Researcher: The target is a DUF4440 domain-containing protein from Spirosoma, possibly just one domain of it, and the binder is a nanobody. Numbering runs sequentially along each chain.

Target: MNPAAAARQHAIDEIREADQNFSIMSEKQGMAKAFTTYASDDVIKLNDGAAPTVGFDSLRAQMSRLPANGPVLTWQVLKADAAQSGELGYTFGQWMLTQKDGSAKRSVRYGVYMTVWKRQRNGEWRFVLDGGNATPEPK

Starting design: EVQLVESGGGLVQPGRSLTLSCAASGSTIKYDLMGWYRQAPGKQRELVAAITFSGAGYADSVKGRFTISRDNAKNSIYLQMNSLRPEDTALYYCARIILLEGAKNYWGQGTQVTVSS

Backbone model:
């Protein structure tokens, strides 16, 4: 494998793992903790049906307003790809929003997402762009 | 490529219980959106229950009676069906659900459940 192809494949594997760990953190420690851990300083987060959140401070403010007993957001990575330079890539998948235990109503809401990842100077991956939309119940 | 094999169907009397199993092979389903569908004669296939990494959802017709669960060590999902009714009679399918328009779910071959006196 030539060096460019190896760098690309390495980046693909890394962002798939980063996005999976991001989802695990969202499940275990909540969406607010997960998003503020994985977001870059210059993040842009699209909000379905609303204006985007721009910048880390605005993201942290948005996340601080989430209710403590709110629904749990998790996702499944379906595709990952990266630039040959190995410094930028994307993940794409499907998200699920579920109610916590103790809710009288149990329902699952569904959607799809894309997340753009950029390798930081310290070698870690952080997302710079995140967005998605709700979908109908699975057919 | 994941392969899904259902088991546990059969003929049971109304009011009784039955547990369906779905074993996955070829890849892990730990983080996947999985579900149980059913198709009664002359009807379209419908989602009965779905399970995510952290939670589950149910069709209104089965809430309180059916429970979906996952065992990651066995790479399997289950459907516990209690208080069975004749209208639960159907071919039950396990699925790995893909939400994309035009994409197809991964399906098992199905297991028959018949609820009759």
């Amino acid at each position: 494998m030539n060096p460019a192809a190896a760098a690309r494949q390495h980046a693909i594997d890394e962002i798939r793992e980063a996005d999976q760990n991001f989802s695990i953190m969202s499940e275990k420690q909540g969406m607010a903790k997960a998003f503020t851990t994985y977001a870059s300083d210059d993040v842009i987060k699209l909000n379905d049906g609303a204006a985007p959140t721009v910048g880390f401070d605005s993201l942290r403010a948005q996340m601080s307003r989430l209710p403590a007993n709110g629904p749990v957001l998790t996702w499944q990575v379906l595709k990952a790809d990266a630039a040959q330079s190995g410094e930028l890539g994307y993940t794409f998948g499907q998200w699920m929003l579920t109610q916590k235990d103790g809710s009288a109503k149990r329902s699952v809401r569904y959607g799809v997402y894309m997340t753009v990842w950029k390798r930081q100077r310290n070698g870690e991956w952080r997302f710079v762009l995140d967005g998605g939309n709700a979908t109908p119940e699975p057919k | 490529e994941v392969q899904l094999v259902e088991s546990g169907g059969g003929l049971v009397q109304p009011g009784r219980s039955l547990t369906l199993s779905c074993a996955a092979s070829g890849s892990t389903i730990k983080y996947d959106l999985m579900g149980w569908y059913r198709q009664a004669p002359g009807k379209q296939r419908e989602l009965v229950a779905a399970i995510t990494f952290s939670g589950a959802g149910y069709a209104d017709s089965v809430k309180g009676r059916f429970t979906i669960s996952r065992d990651n060590a066995k790479n399997s999902i289950y459907l516990q069906m209690n208080s069975l009714r004749p209208e639960d009679t159907a071919l039950y399918y396990c699925a790995r659900i893909i939400l994309l328009e035009g994409a197809k779910n991964y399906w098992g071959q199905g297991t028959q459940v018949t609820v009759s006196s």

How does the nanobody sit?

Modeller: It lies mainly across the target's strands. In CDR1, D32 and the backbone of L33 hydrogen-bond to target Q76, and L33 rests on target M96 and Y110. In CDR3, the backbones of I97 and L99 bond to target Q94. Binder Y31, F53 and S54 meet a helix, while framework residues L47 and Y37 hold the target's last residues, P138 and K139. These structures and all the effects that follow come from a prediction model, and real binding may differ.

Researcher: True or false: L100R would boost the binder's affinity.

Modeller: False; predicted affinity drops steeply. In CDR3, L100 lies against target F92, whereas the arginine variant has no reliable placement. A charged group is probably a poor substitute for leucine beside that aromatic ring.

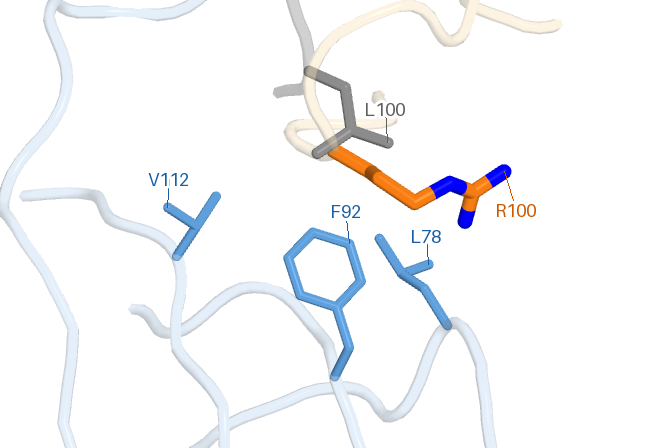
L100R near target L78, F92 and V112, overlaid on the earlier pose, with the old side chain gray, the new one orange and target residues blue. Throughout, dashed lines are the polar contacts of just the one model drawn; some don't hold up in repeat predictions, and the text doesn't count them.

Researcher: Rate D32R, in CDR1, as positive, negative or null for affinity.

Modeller: Strongly negative, the model predicts. Aspartate touches and hydrogen-bonds to target Q76, and with arginine the pose becomes uncertain. The mutation reverses the charge and adds length, and either could upset that bond.

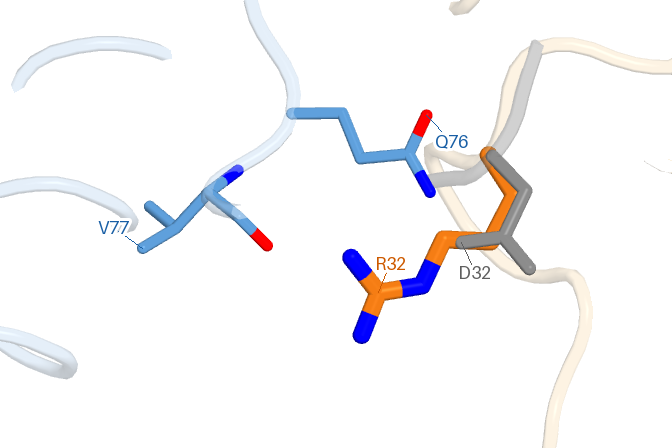
D32R overlaid on the earlier pose, with target Q76 and V77.

Researcher: Is the D32N variant a stronger or weaker binder than the working design?

Modeller: Much weaker, by prediction. Asparagine is close to aspartate in shape, yet no dependable pose emerges. It replaces a hydrogen-bond acceptor with a donor and loses the charge, so the link to target Q76 may need the carboxylate itself.

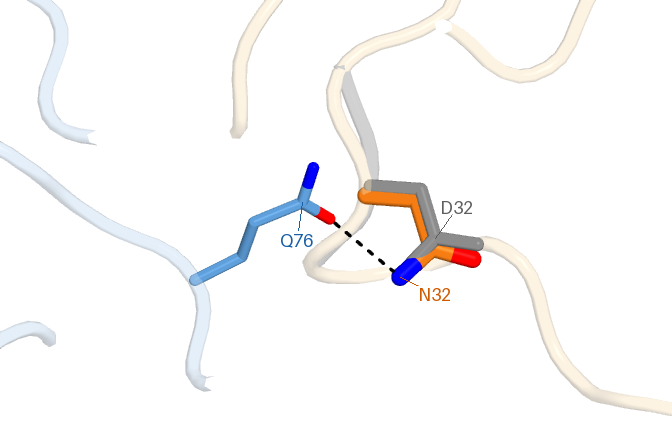
D32N beside target Q76.

Researcher: In the model, does I98Q tighten or loosen the complex?

Modeller: It loosens the modelled complex greatly. I98, in CDR3, only grazes target L78 and Q94, and the glutamine variant cannot be placed with confidence. Such light contact explains little, though isoleucine may shape the loop so that its neighbours can bond to Q94.

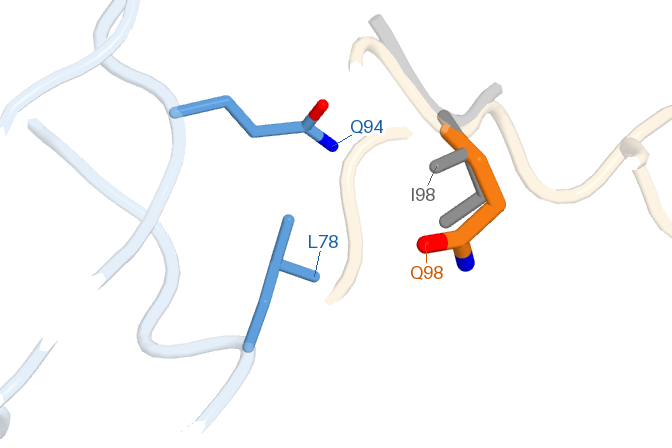
I98Q with target L78 and Q94.

Researcher: True or false: G57W would raise affinity.

Modeller: False; computed affinity goes down. This CDR2 glycine just brushes target V108, and with tryptophan the docking is uncertain. The large ring may lack room, or the backbone may need glycine's flexibility.

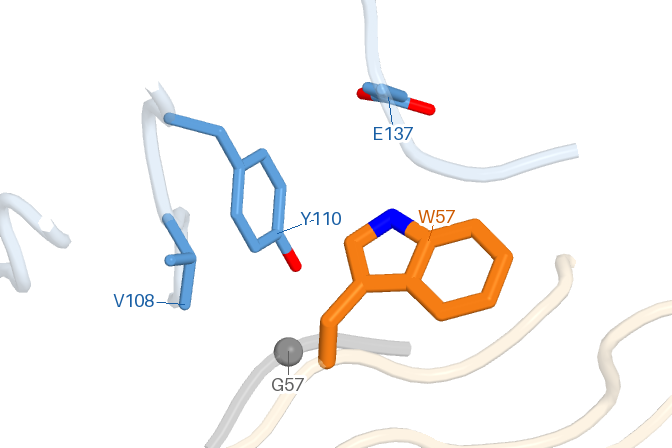
G57W with target V108, Y110 and E137.

Researcher: How would you rate D32T: positive, negative or null?

Modeller: Negative, and the expected loss is large. Aspartate's bond to target Q76 gives way to an unsettled pose. Threonine can hydrogen-bond too, but a neutral hydroxyl on a branched side chain apparently cannot stand in for the carboxylate.

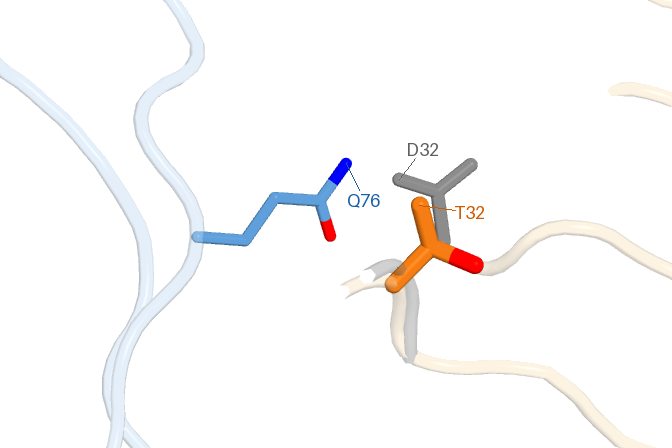
D32T beside target Q76.

Researcher: Does D32K make a stronger or weaker binder?

Modeller: A far weaker one in the prediction, so the starting sequence remains the working design. No trustworthy arrangement replaces the contact with target Q76. Lysine's charged amine cannot accept a hydrogen bond, which fits a preference for aspartate.

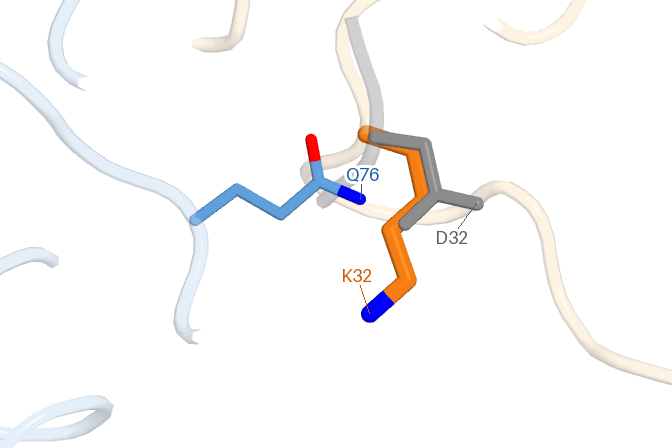
D32K overlaid on the earlier pose, beside target Q76.

Researcher: Does F53G tighten or loosen the modelled complex?

Modeller: It is predicted to tighten it greatly, and this variant becomes the working design. In CDR2, phenylalanine lay against target I24, E27 and T74, while glycine only skims E27. Binder Y31 loses target I24, but binder L33 gains target Q94, and binder A50 gains target M96 and Y110. I infer that the ring was propping the nanobody away from the strands, although glycine's backbone freedom could also help.

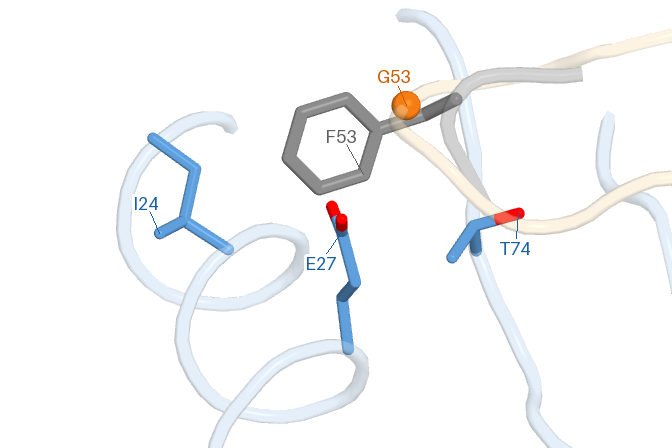
F53G with target I24, E27 and T74.

Researcher: True or false: adding D32Y would improve affinity.

Modeller: False; modelled affinity falls sharply. D32 still bonds to target Q76 in the working design, and the tyrosine variant finds no convincing pose. A bulky neutral ring seems unable to reproduce that short polar contact.

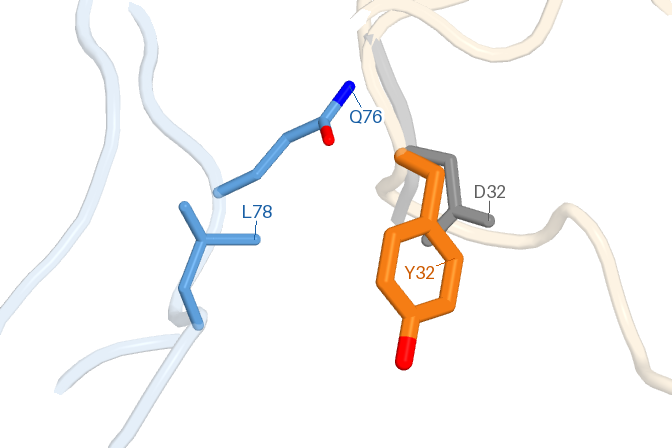
D32Y with target Q76 and L78.

Researcher: Rate L33S as positive, negative or null.

Modeller: Heavily negative, as computed. This CDR1 leucine bonds through its backbone to target Q76 and nestles against target Q94, M96 and Y110. Serine has the same backbone, yet the pose becomes doubtful, suggesting that the nonpolar side chain is needed to cover this patch.

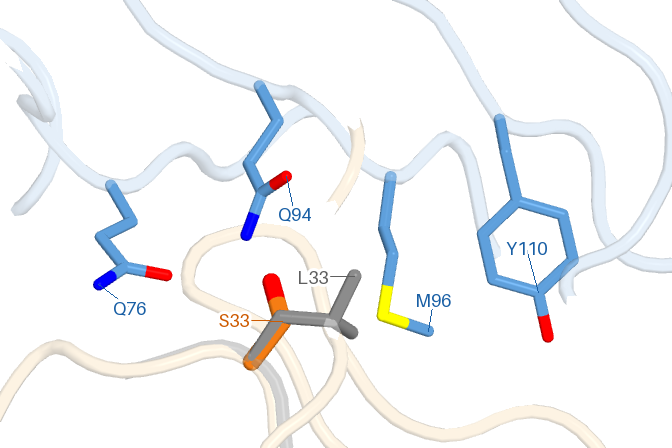
L33S overlaid on the earlier pose, with target Q76, Q94, M96 and Y110.

Researcher: Is A50V stronger or weaker than the working design?

Modeller: Predicted to be much weaker. In CDR2, alanine fits against target M96 and Y110, whereas valine touches target V108 instead. Binder L33 also loses target Q94, and binder T52 loses both its backbone hydrogen bond and its packing with target T74. Two extra methyl groups appear enough to shift a closely fitted surface.

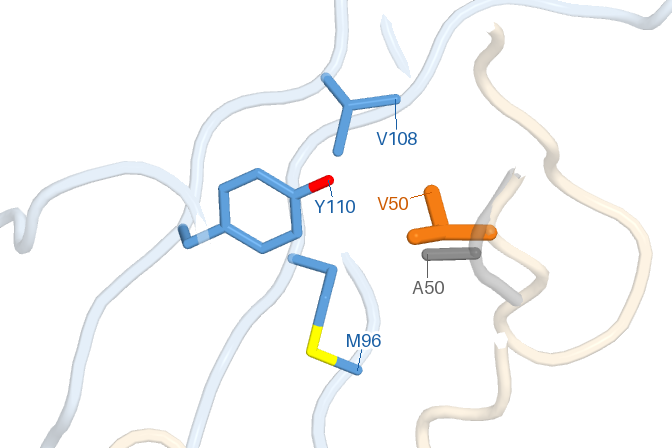
A50V with target M96, V108 and Y110.

Researcher: In the model, is the complex tighter or looser with T52L?

Modeller: Tighter, by prediction, and the mutation joins F53G in the working design. This CDR2 position keeps its backbone bond to target T74 and its contacts with T74, W75 and M96, and leucine also reaches target W95. Binder L33 and A50 both lose contact with M96. The longer nonpolar side chain probably covers this stretch of the strands well enough to outweigh those losses.

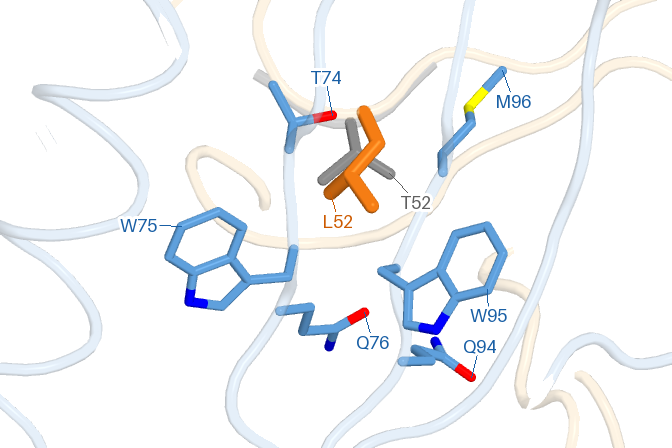
T52L with target T74, W75, Q76, Q94, W95 and M96.

Researcher: True or false: A50D would increase affinity.

Modeller: False; expected affinity is far lower. Alanine sits against target Y110, and with aspartate the model cannot settle on a placement. Burying a charge is probably costly, but since valine also fared badly, size may be the shared problem.

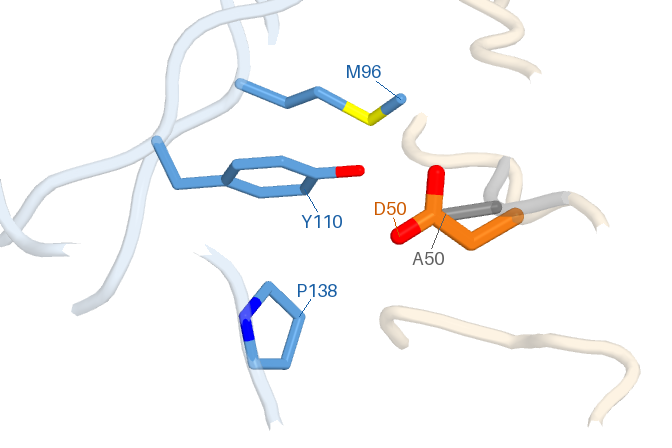
A50D overlaid on the earlier pose, with target M96, Y110 and P138.

Researcher: Is A56S positive, negative or null for affinity?

Modeller: Null, most likely, going by the prediction, so alanine stays. Either residue at this CDR2 position makes only glancing contact with target M96 and T98. The added hydroxyl seems neither to find a partner nor to get in the way.

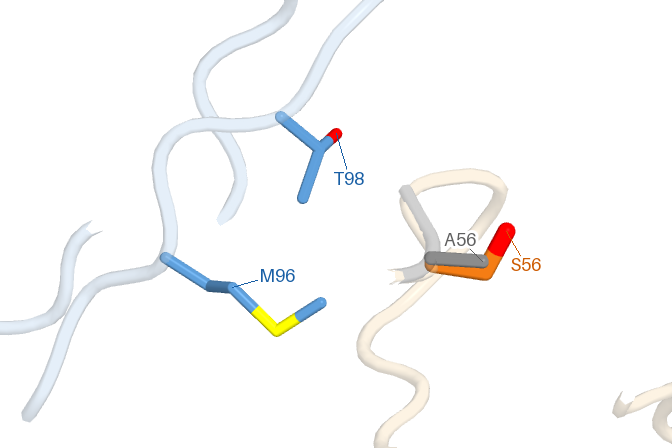
A56S with target M96 and T98.

Researcher: Would the A59Q variant bind more strongly or more weakly?

Modeller: Neither; it is computed to be about on par with the working design and is not kept. Neither side chain makes lasting contact with the target from this part of CDR2, which probably explains the tolerance.

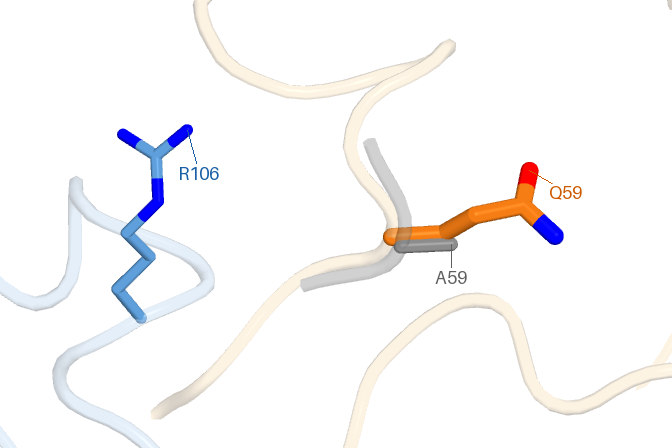
A59Q with target R106.

Researcher: Does I51F tighten or loosen the complex?

Modeller: It loosens the modelled complex severely. I51, in CDR2, hardly meets target M96, and the phenylalanine variant has no clear pose, so the contacts do not explain the loss. The ring might disturb the nanobody's own packing between A50 and L52.

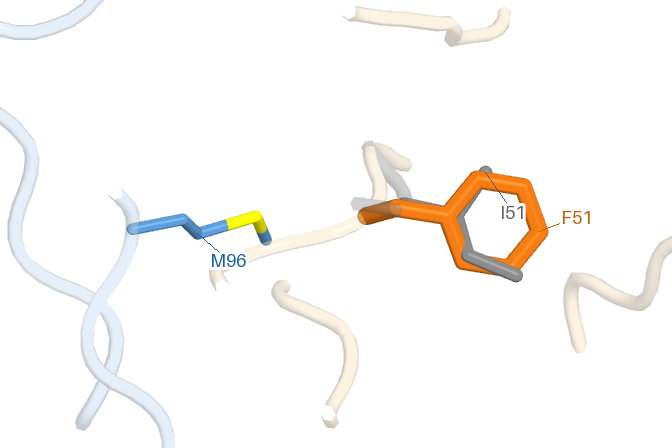
I51F overlaid on the earlier pose, beside target M96.

Researcher: True or false: S54Y would boost affinity.

Modeller: False; predicted affinity goes down, and serine stays. In CDR2, S54 touches E27 on the target helix and forms a backbone hydrogen bond with it. Tyrosine loses both interactions and leans on target I24 instead, which apparently does not repay the loss.

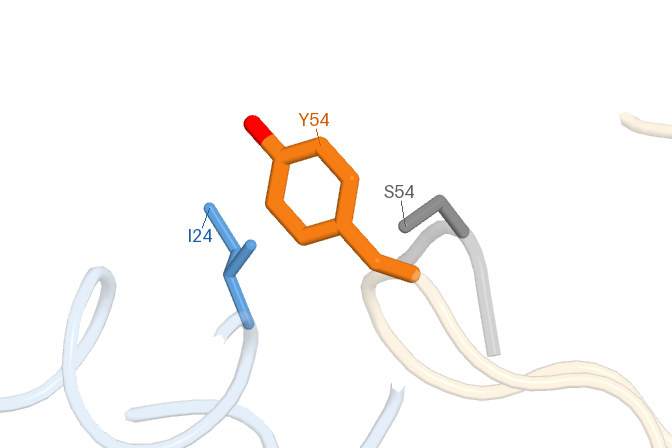
S54Y beside target I24, with the old binder overlaid on the new pose.

Researcher: Which design comes out best across the trials?

Modeller: The one carrying F53G and T52L. It is predicted to bind far better than the start, and its interface is modelled with confidence.

Final design: EVQLVESGGGLVQPGRSLTLSCAASGSTIKYDLMGWYRQAPGKQRELVAAILGSGAGYADSVKGRFTISRDNAKNSIYLQMNSLRPEDTALYYCARIILLEGAKNYWGQGTQVTVSS

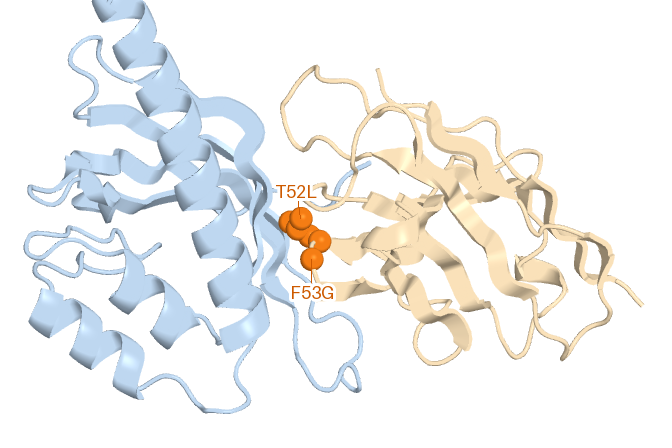
The whole final complex, with the target pale blue, the binder pale orange and the changed positions, F53G and T52L, as orange spheres.

Researcher: What does this target want from a binder?

Modeller: The predictions favor a close fit to its strands, secured by hydrogen bonds. Binder D32 and the L33 backbone engage target Q76, the I97 and L99 backbones engage target Q94, and L52 has a backbone bond to target T74. Leucines supply much of the nonpolar cover: L33 on target Y110, L52 on target W75, W95 and M96, and L100 on target L78 and F92. Framework Y37, L47 and K63 add contacts with target K139, P138 and K105 respectively, though no trial tests them.

In the binder's CDR2, the predictions favor small residues around L52: alanine at 50, glycine at 53 and 57, and serine at 54 beside target E27. Positions 56 and 59 tolerate the mutations tried, without benefit. The changes to avoid are replacing D32, shrinking L33 to a polar residue, putting a charge at 50 or 100, and adding bulk at those small CDR2 positions. The predictions also favor keeping I51 and I98, even though they scarcely touch the target.